Designing a minibinder against an HMA domain

The starting design is a 67-residue minibinder that lays two helices against an HMA domain-containing protein from the Microgenomates group. All structures and outcomes here are computed, and none has been measured.

Target sequence: MFGLFNKKPRGETITLSIDGMHCVSCSMNIDGTLEELNGVIESKTNYASGKTVIVYDPKTFSLEKSRKAIEALGYSVS

Starting design: PPPPPPPGPAADDELMKLLFKKARRRLGGRLPVQEAVAMVQRFMREAADDDEDTIIRRFERLLDAMQ

Predicted structure:
Amino acid sequence: MFGLFNKKPRGETITLSIDGMHCVSCSMNIDGTLEELNGVIESKTNYASGKTVIVYDPKTFSLEKSRKAIEALGYSVS
Amino acid sequence: PPPPPPPGPAADDELMKLLFKKARRRLGGRLPVQEAVAMVQRFMREAADDDEDTIIRRFERLLDAMQ
């Protein structure tokens, strides 16, 4: 049962620059919201650096849906 | 100039994100994202004097009670 800890392909990654994050709760809101979208496997947001790294399935992922979801929370995506 | 960061801010932030991921994995859509954030923040505030292992164990018991 080592599939999660083995070197298994998880999908592709993209890094977004996000303005307006000021605390760890911003990071958690963004990560939780993005991980509910189709094609998003994992989201890791660092509010201090202003970066969100998304691991995604390219067959179903929509960058536009992710960007709009982040903007709906009140943040700006570069 | 911005003030220096307090001792251990990254560790508290990482623990909060860990608890948040545990709640989302355990409860999924049964717990809206904003409620999960608030629950973790409240829990961390109330457990501020506990060590990390105690905090994690107590949080896991909270999640068990919510299933």

On the binder's first helix, M16 and F20 cover target V24, M28 and G32. Binder D13, K17 and K21 hydrogen-bond to target Y47, the T45 backbone and the S43 backbone, respectively, while binder K21 and R24 form salt bridges with target E35 and E36. From the second helix, V33 and V37 rest against the target helix between S25 and G32. Each trial mutates the baseline, the best design so far.

1. Would V33H+Q41N be a step backward for this binder? Yes, predicted binding worsens. On the second helix, H33 gives up valine's contact with target N29 and hydrogen-bonds to target T33 and E36. N41 bonds to target S25, which glutamine only grazed, but binder V37 loses touch with target N29. The added hydrogen bonds may not repay the lost packing.

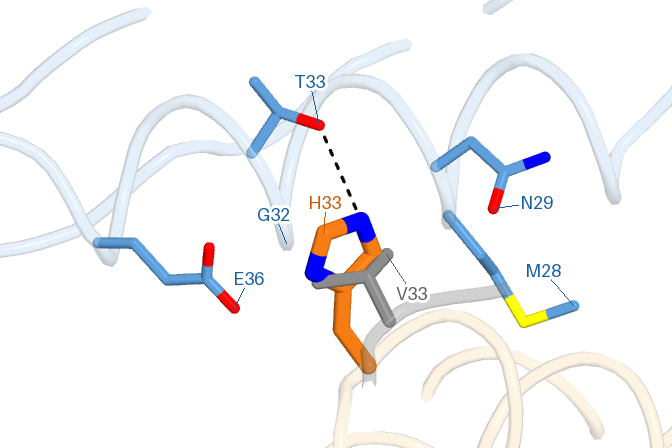
V33H beside target N29, G32, T33 and E36, with the old side chain gray, the new one orange and target residues blue. Here and below, any dashes link polar atoms that lie close in one sampled model; the text goes by what most predictions agree on, which may be fewer bonds.

2. Is predicted binding impaired by K17H+Q41L? No, it's preserved. H17 trades lysine's contacts with target V24 and T45 for a hydrogen bond to target D31 and contact with K44. L41 settles against target M28, while binder M16 loses that residue and binder V33 loses target N29. Gains and losses seem to cancel, and the baseline stays.

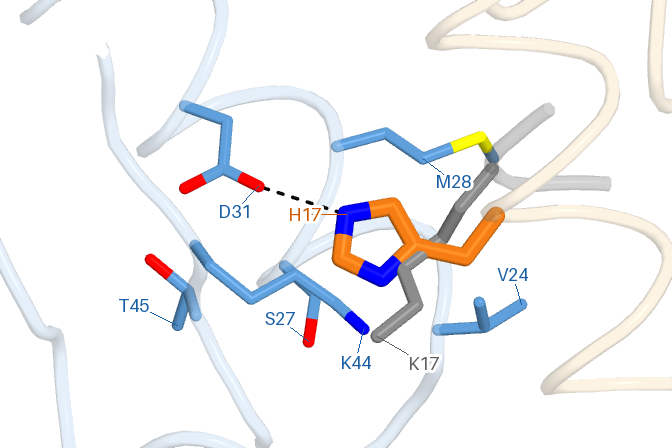
K17H with target V24, D31, K44 and T45.

3. Is D13K+Q41N predicted to improve on the baseline? No, it's a step backward. K13, on the first helix, keeps aspartate's contact with target V24 and its bond to Y47, and also leans on that tyrosine. N41 again bonds to target S25. These contacts don't explain the decline, and either mutation could be responsible.

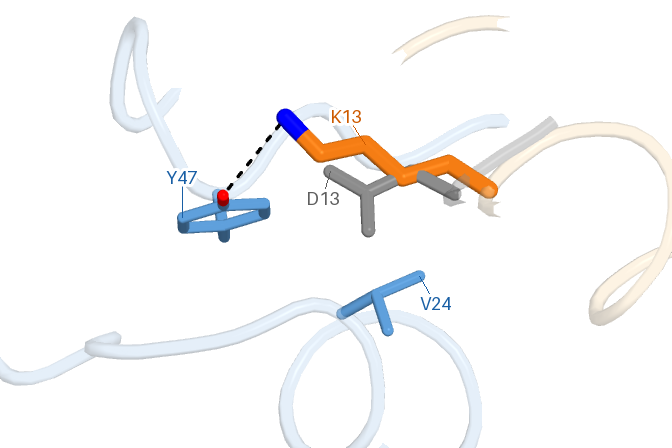
D13K with target V24 and Y47.

4. Would V33Y+Q34Y set the binder back? Yes, modelled binding worsens. Y33 keeps valine's contacts with target N29 and G32 and extends to T33 and E36, while Y34 loses glutamine's faint touch on target N29. Two large rings may fit poorly this close to the target helix.

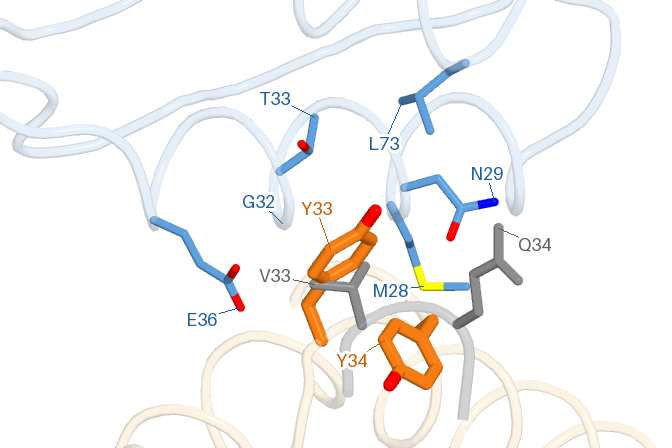
V33Y+Q34Y with target N29, G32, T33 and E36.

5. Does K21D+Q34L impair predicted binding? Yes, severely. The binder can no longer be placed reliably, so its new contacts are unknown. Binder K21 had paired with target E35 and bonded to the S43 backbone. Aspartate would bring negative charge to an acidic patch, a plausible cause, though Q34L is not tested separately.

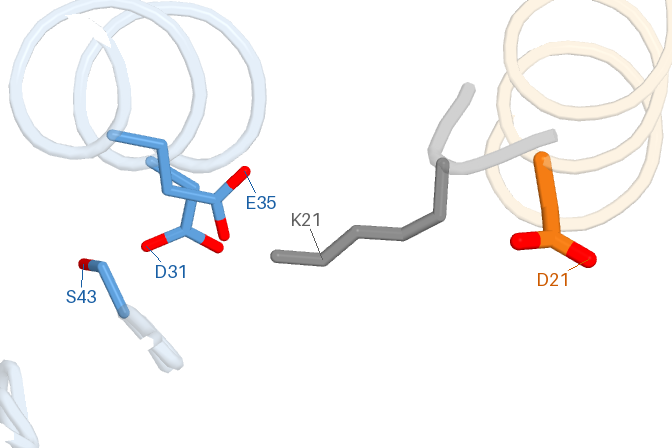
K21D with target D31, E35 and S43.

6. Is P9S+K17Q expected to bind better than the baseline? Yes, it's an improvement, and both mutations carry forward. Binder position 9, in a loop, makes no lasting target contact either way. Q17 keeps lysine's contact with target V24 and its bond to the T45 backbone, so neither needs a positive charge. Binder V33 loses target N29, and the contacts leave the gain unexplained.

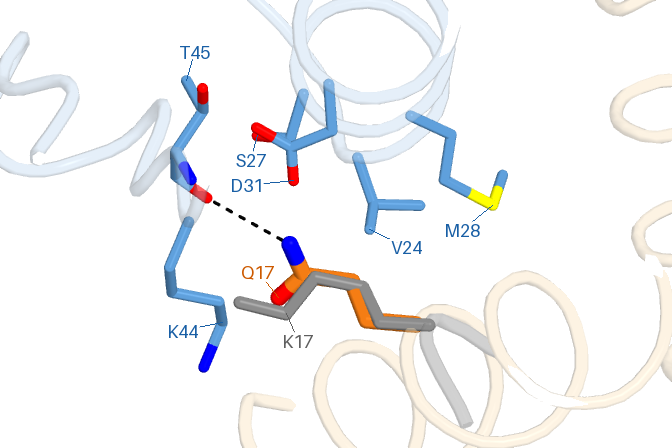
K17Q with target V24, D31, K44 and T45.

7. Would E14M+V37A be a step backward? Yes, computed binding worsens. Binder position 14 makes no stable contact before or after. V37 touched target S25, M28 and N29, but the smaller alanine reaches only M28. Lost packing is the likelier cause, despite a new hydrogen bond from binder Q17 to target D31.

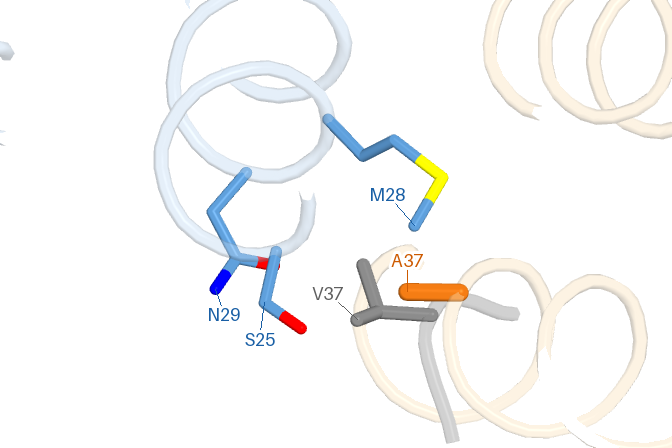
V37A with target S25, M28 and N29.

8. Is predicted binding impaired by K21F+V37T? Yes, greatly, and no dependable binding position emerges. Phenylalanine cannot reproduce binder K21's salt bridge to target E35, and threonine puts a hydroxyl where valine sat against target M28. Either could contribute.

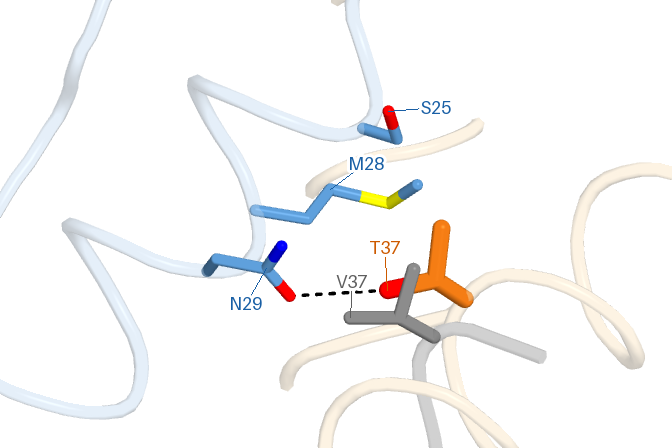
V37T with target S25, M28 and N29.

9. Does D13I+Q41N beat the baseline in the predictions? No, it's a long step backward. I13 still touches target V24 and Y47 but cannot make aspartate's hydrogen bond to the tyrosine, and binder Q17 slips off target V24. N41 bonds to target S25. The missing Y47 bond may matter, although every variant with Q41N has declined so far.

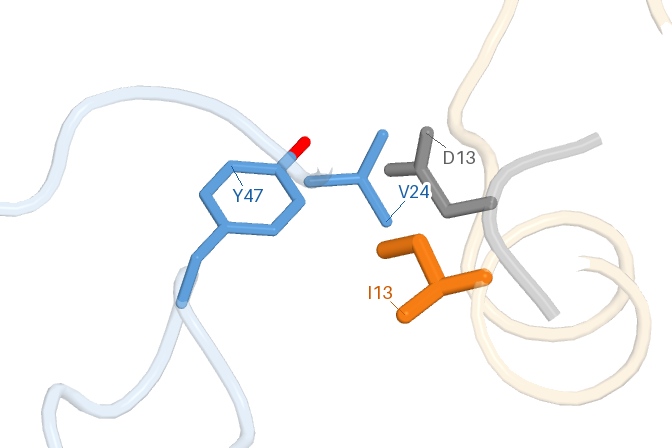
D13I with target V24 and Y47.

10. Would G8D+E14I cost the binder ground? No, the prediction is more like standing still. Neither binder position, one in the opening loop and one on the first helix, holds a target contact before or after, which may explain the tolerance. The baseline stays.

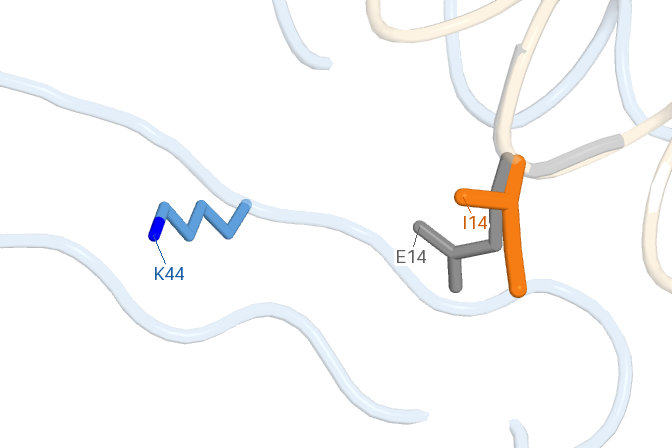
E14I with target K44.

11. Is modelled binding impaired by F20Q+V37A? Yes, heavily, leaving the binder's placement uncertain. Binder F20 lay across target M28 and G32, where glycine's lack of a side chain leaves room for a ring. V37A did less harm alongside E14M, which suggests that replacing this ring with a polar amide adds to the damage.

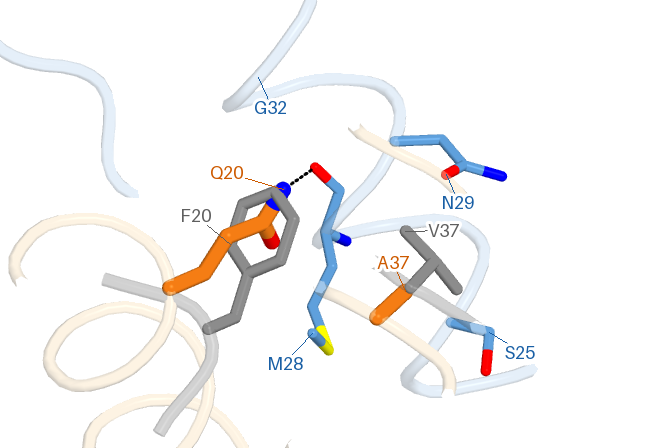
F20Q+V37A with target S25, M28, N29 and G32.

12. Is L18F+F43H a predicted improvement? Yes, and it becomes the baseline. Neither position, one on each binder helix, engages the target before or after, but binder K21 gains contact with target D31. The mutations may adjust how the helices sit, though neither can be credited alone.

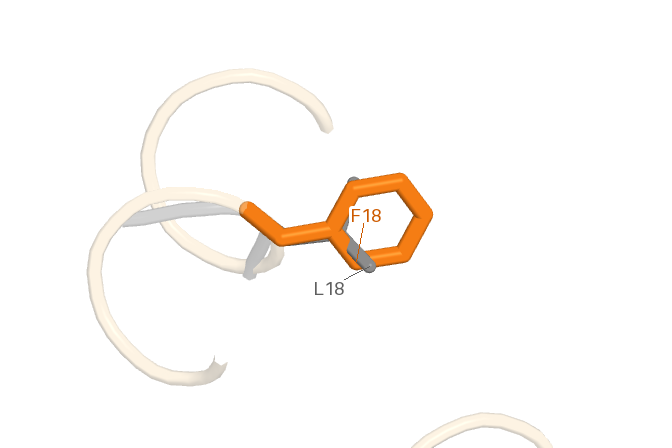
L18F, with no target residue close enough to draw.

13. Would K21S+R25K be a step backward? Yes, expected binding worsens. In this baseline, binder K21 forms salt bridges with target D31 and E35 and bonds to the S43 backbone, while binder R25 pairs with target E42. Neither replacement keeps these contacts. Serine is short and neutral, and lysine, though positive, may lack the reach of arginine.

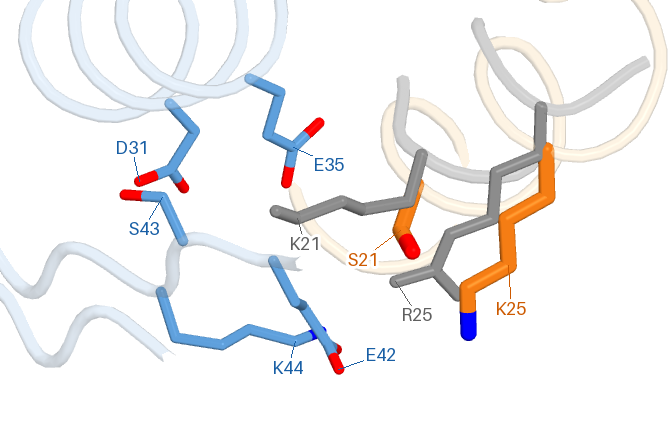
K21S+R25K with target D31, E35, E42 and S43.

14. Does P1G+Q41E impair predicted binding? Not at all; it's enhanced, and both mutations are kept. The binder's first residue makes no lasting target contact. E41 hydrogen-bonds to target S25, while binder E14 gains a salt bridge with target K44 and binder V40 meets target M28. N41 also bonded to S25 in designs that declined, so that bond alone is unlikely to explain the gain.

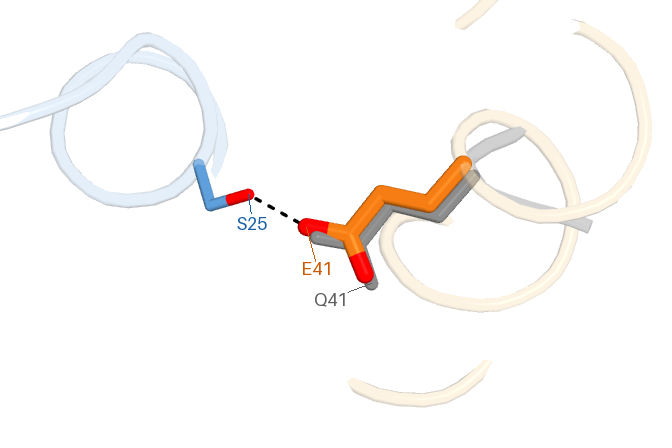
Q41E with target S25.

15. Is P5I+A10P predicted to outdo the baseline? No, it's roughly equal and is not kept. Neither the loop position nor the start of the binder's first helix engages the target. Binder V37 picks up contact with target N29, without evident benefit.

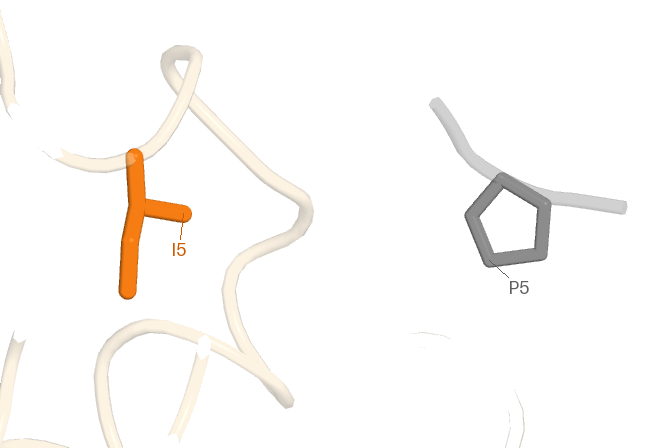
P5I, with the old binder laid onto the new pose and no target residue close enough to draw.

16. Would P5I+D50E be a step backward? No, predicted binding holds steady, and the baseline stays. Both positions lie in binder loops and lack stable target contacts in either form, consistent with the small effect.

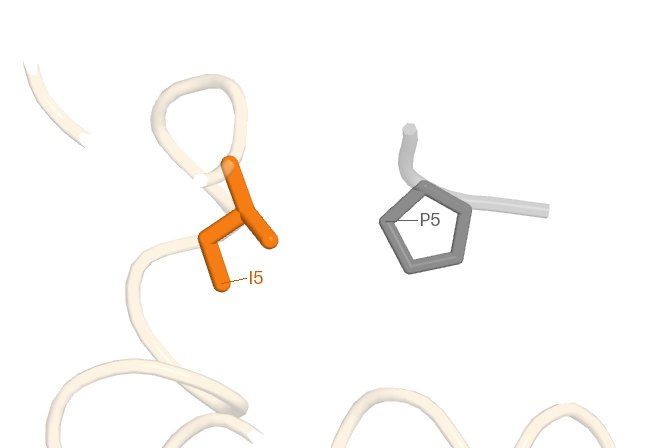
P5I, with the old binder overlaid on the new pose and no target residue near enough to show.

The best design comes from trial 14 and carries P1G+P9S+K17Q+L18F+Q41E+F43H. It is predicted to bind far better than the start, with a confidently modelled interface.

Final design: GPPPPPPGSAADDELMQFLFKKARRRLGGRLPVQEAVAMVERHMREAADDDEDTIIRRFERLLDAMQ

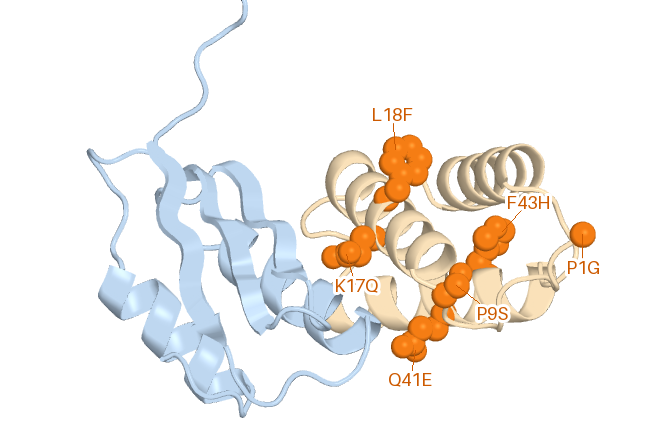
The final complex, with the target pale blue, the binder pale orange and side chains that differ from the start as orange spheres.

The predictions favor a hydrophobic center over target V24, M28 and G32, supplied by binder M16, F20, V33, V37 and V40. Around it, they favor long, positive side chains, with binder K21 facing target D31 and E35, binder R24 facing target E36, and binder R25 facing target E42. The rim takes polar partners: binder D13 for target Y47, binder E14 for target K44, binder Q17 for target D31 and the T45 backbone, binder Q34 for target N29, and binder E41 for target S25.

Because mutations came in pairs, the cautions are inferences. The predictions disfavor removing the positive charge at binder position 21, replacing F20 with a polar residue, shrinking V37 or making it polar, putting rings at 33, replacing D13 with lysine or isoleucine, and using asparagine at 41. An extra hydrogen bond is not enough by itself to improve predicted binding.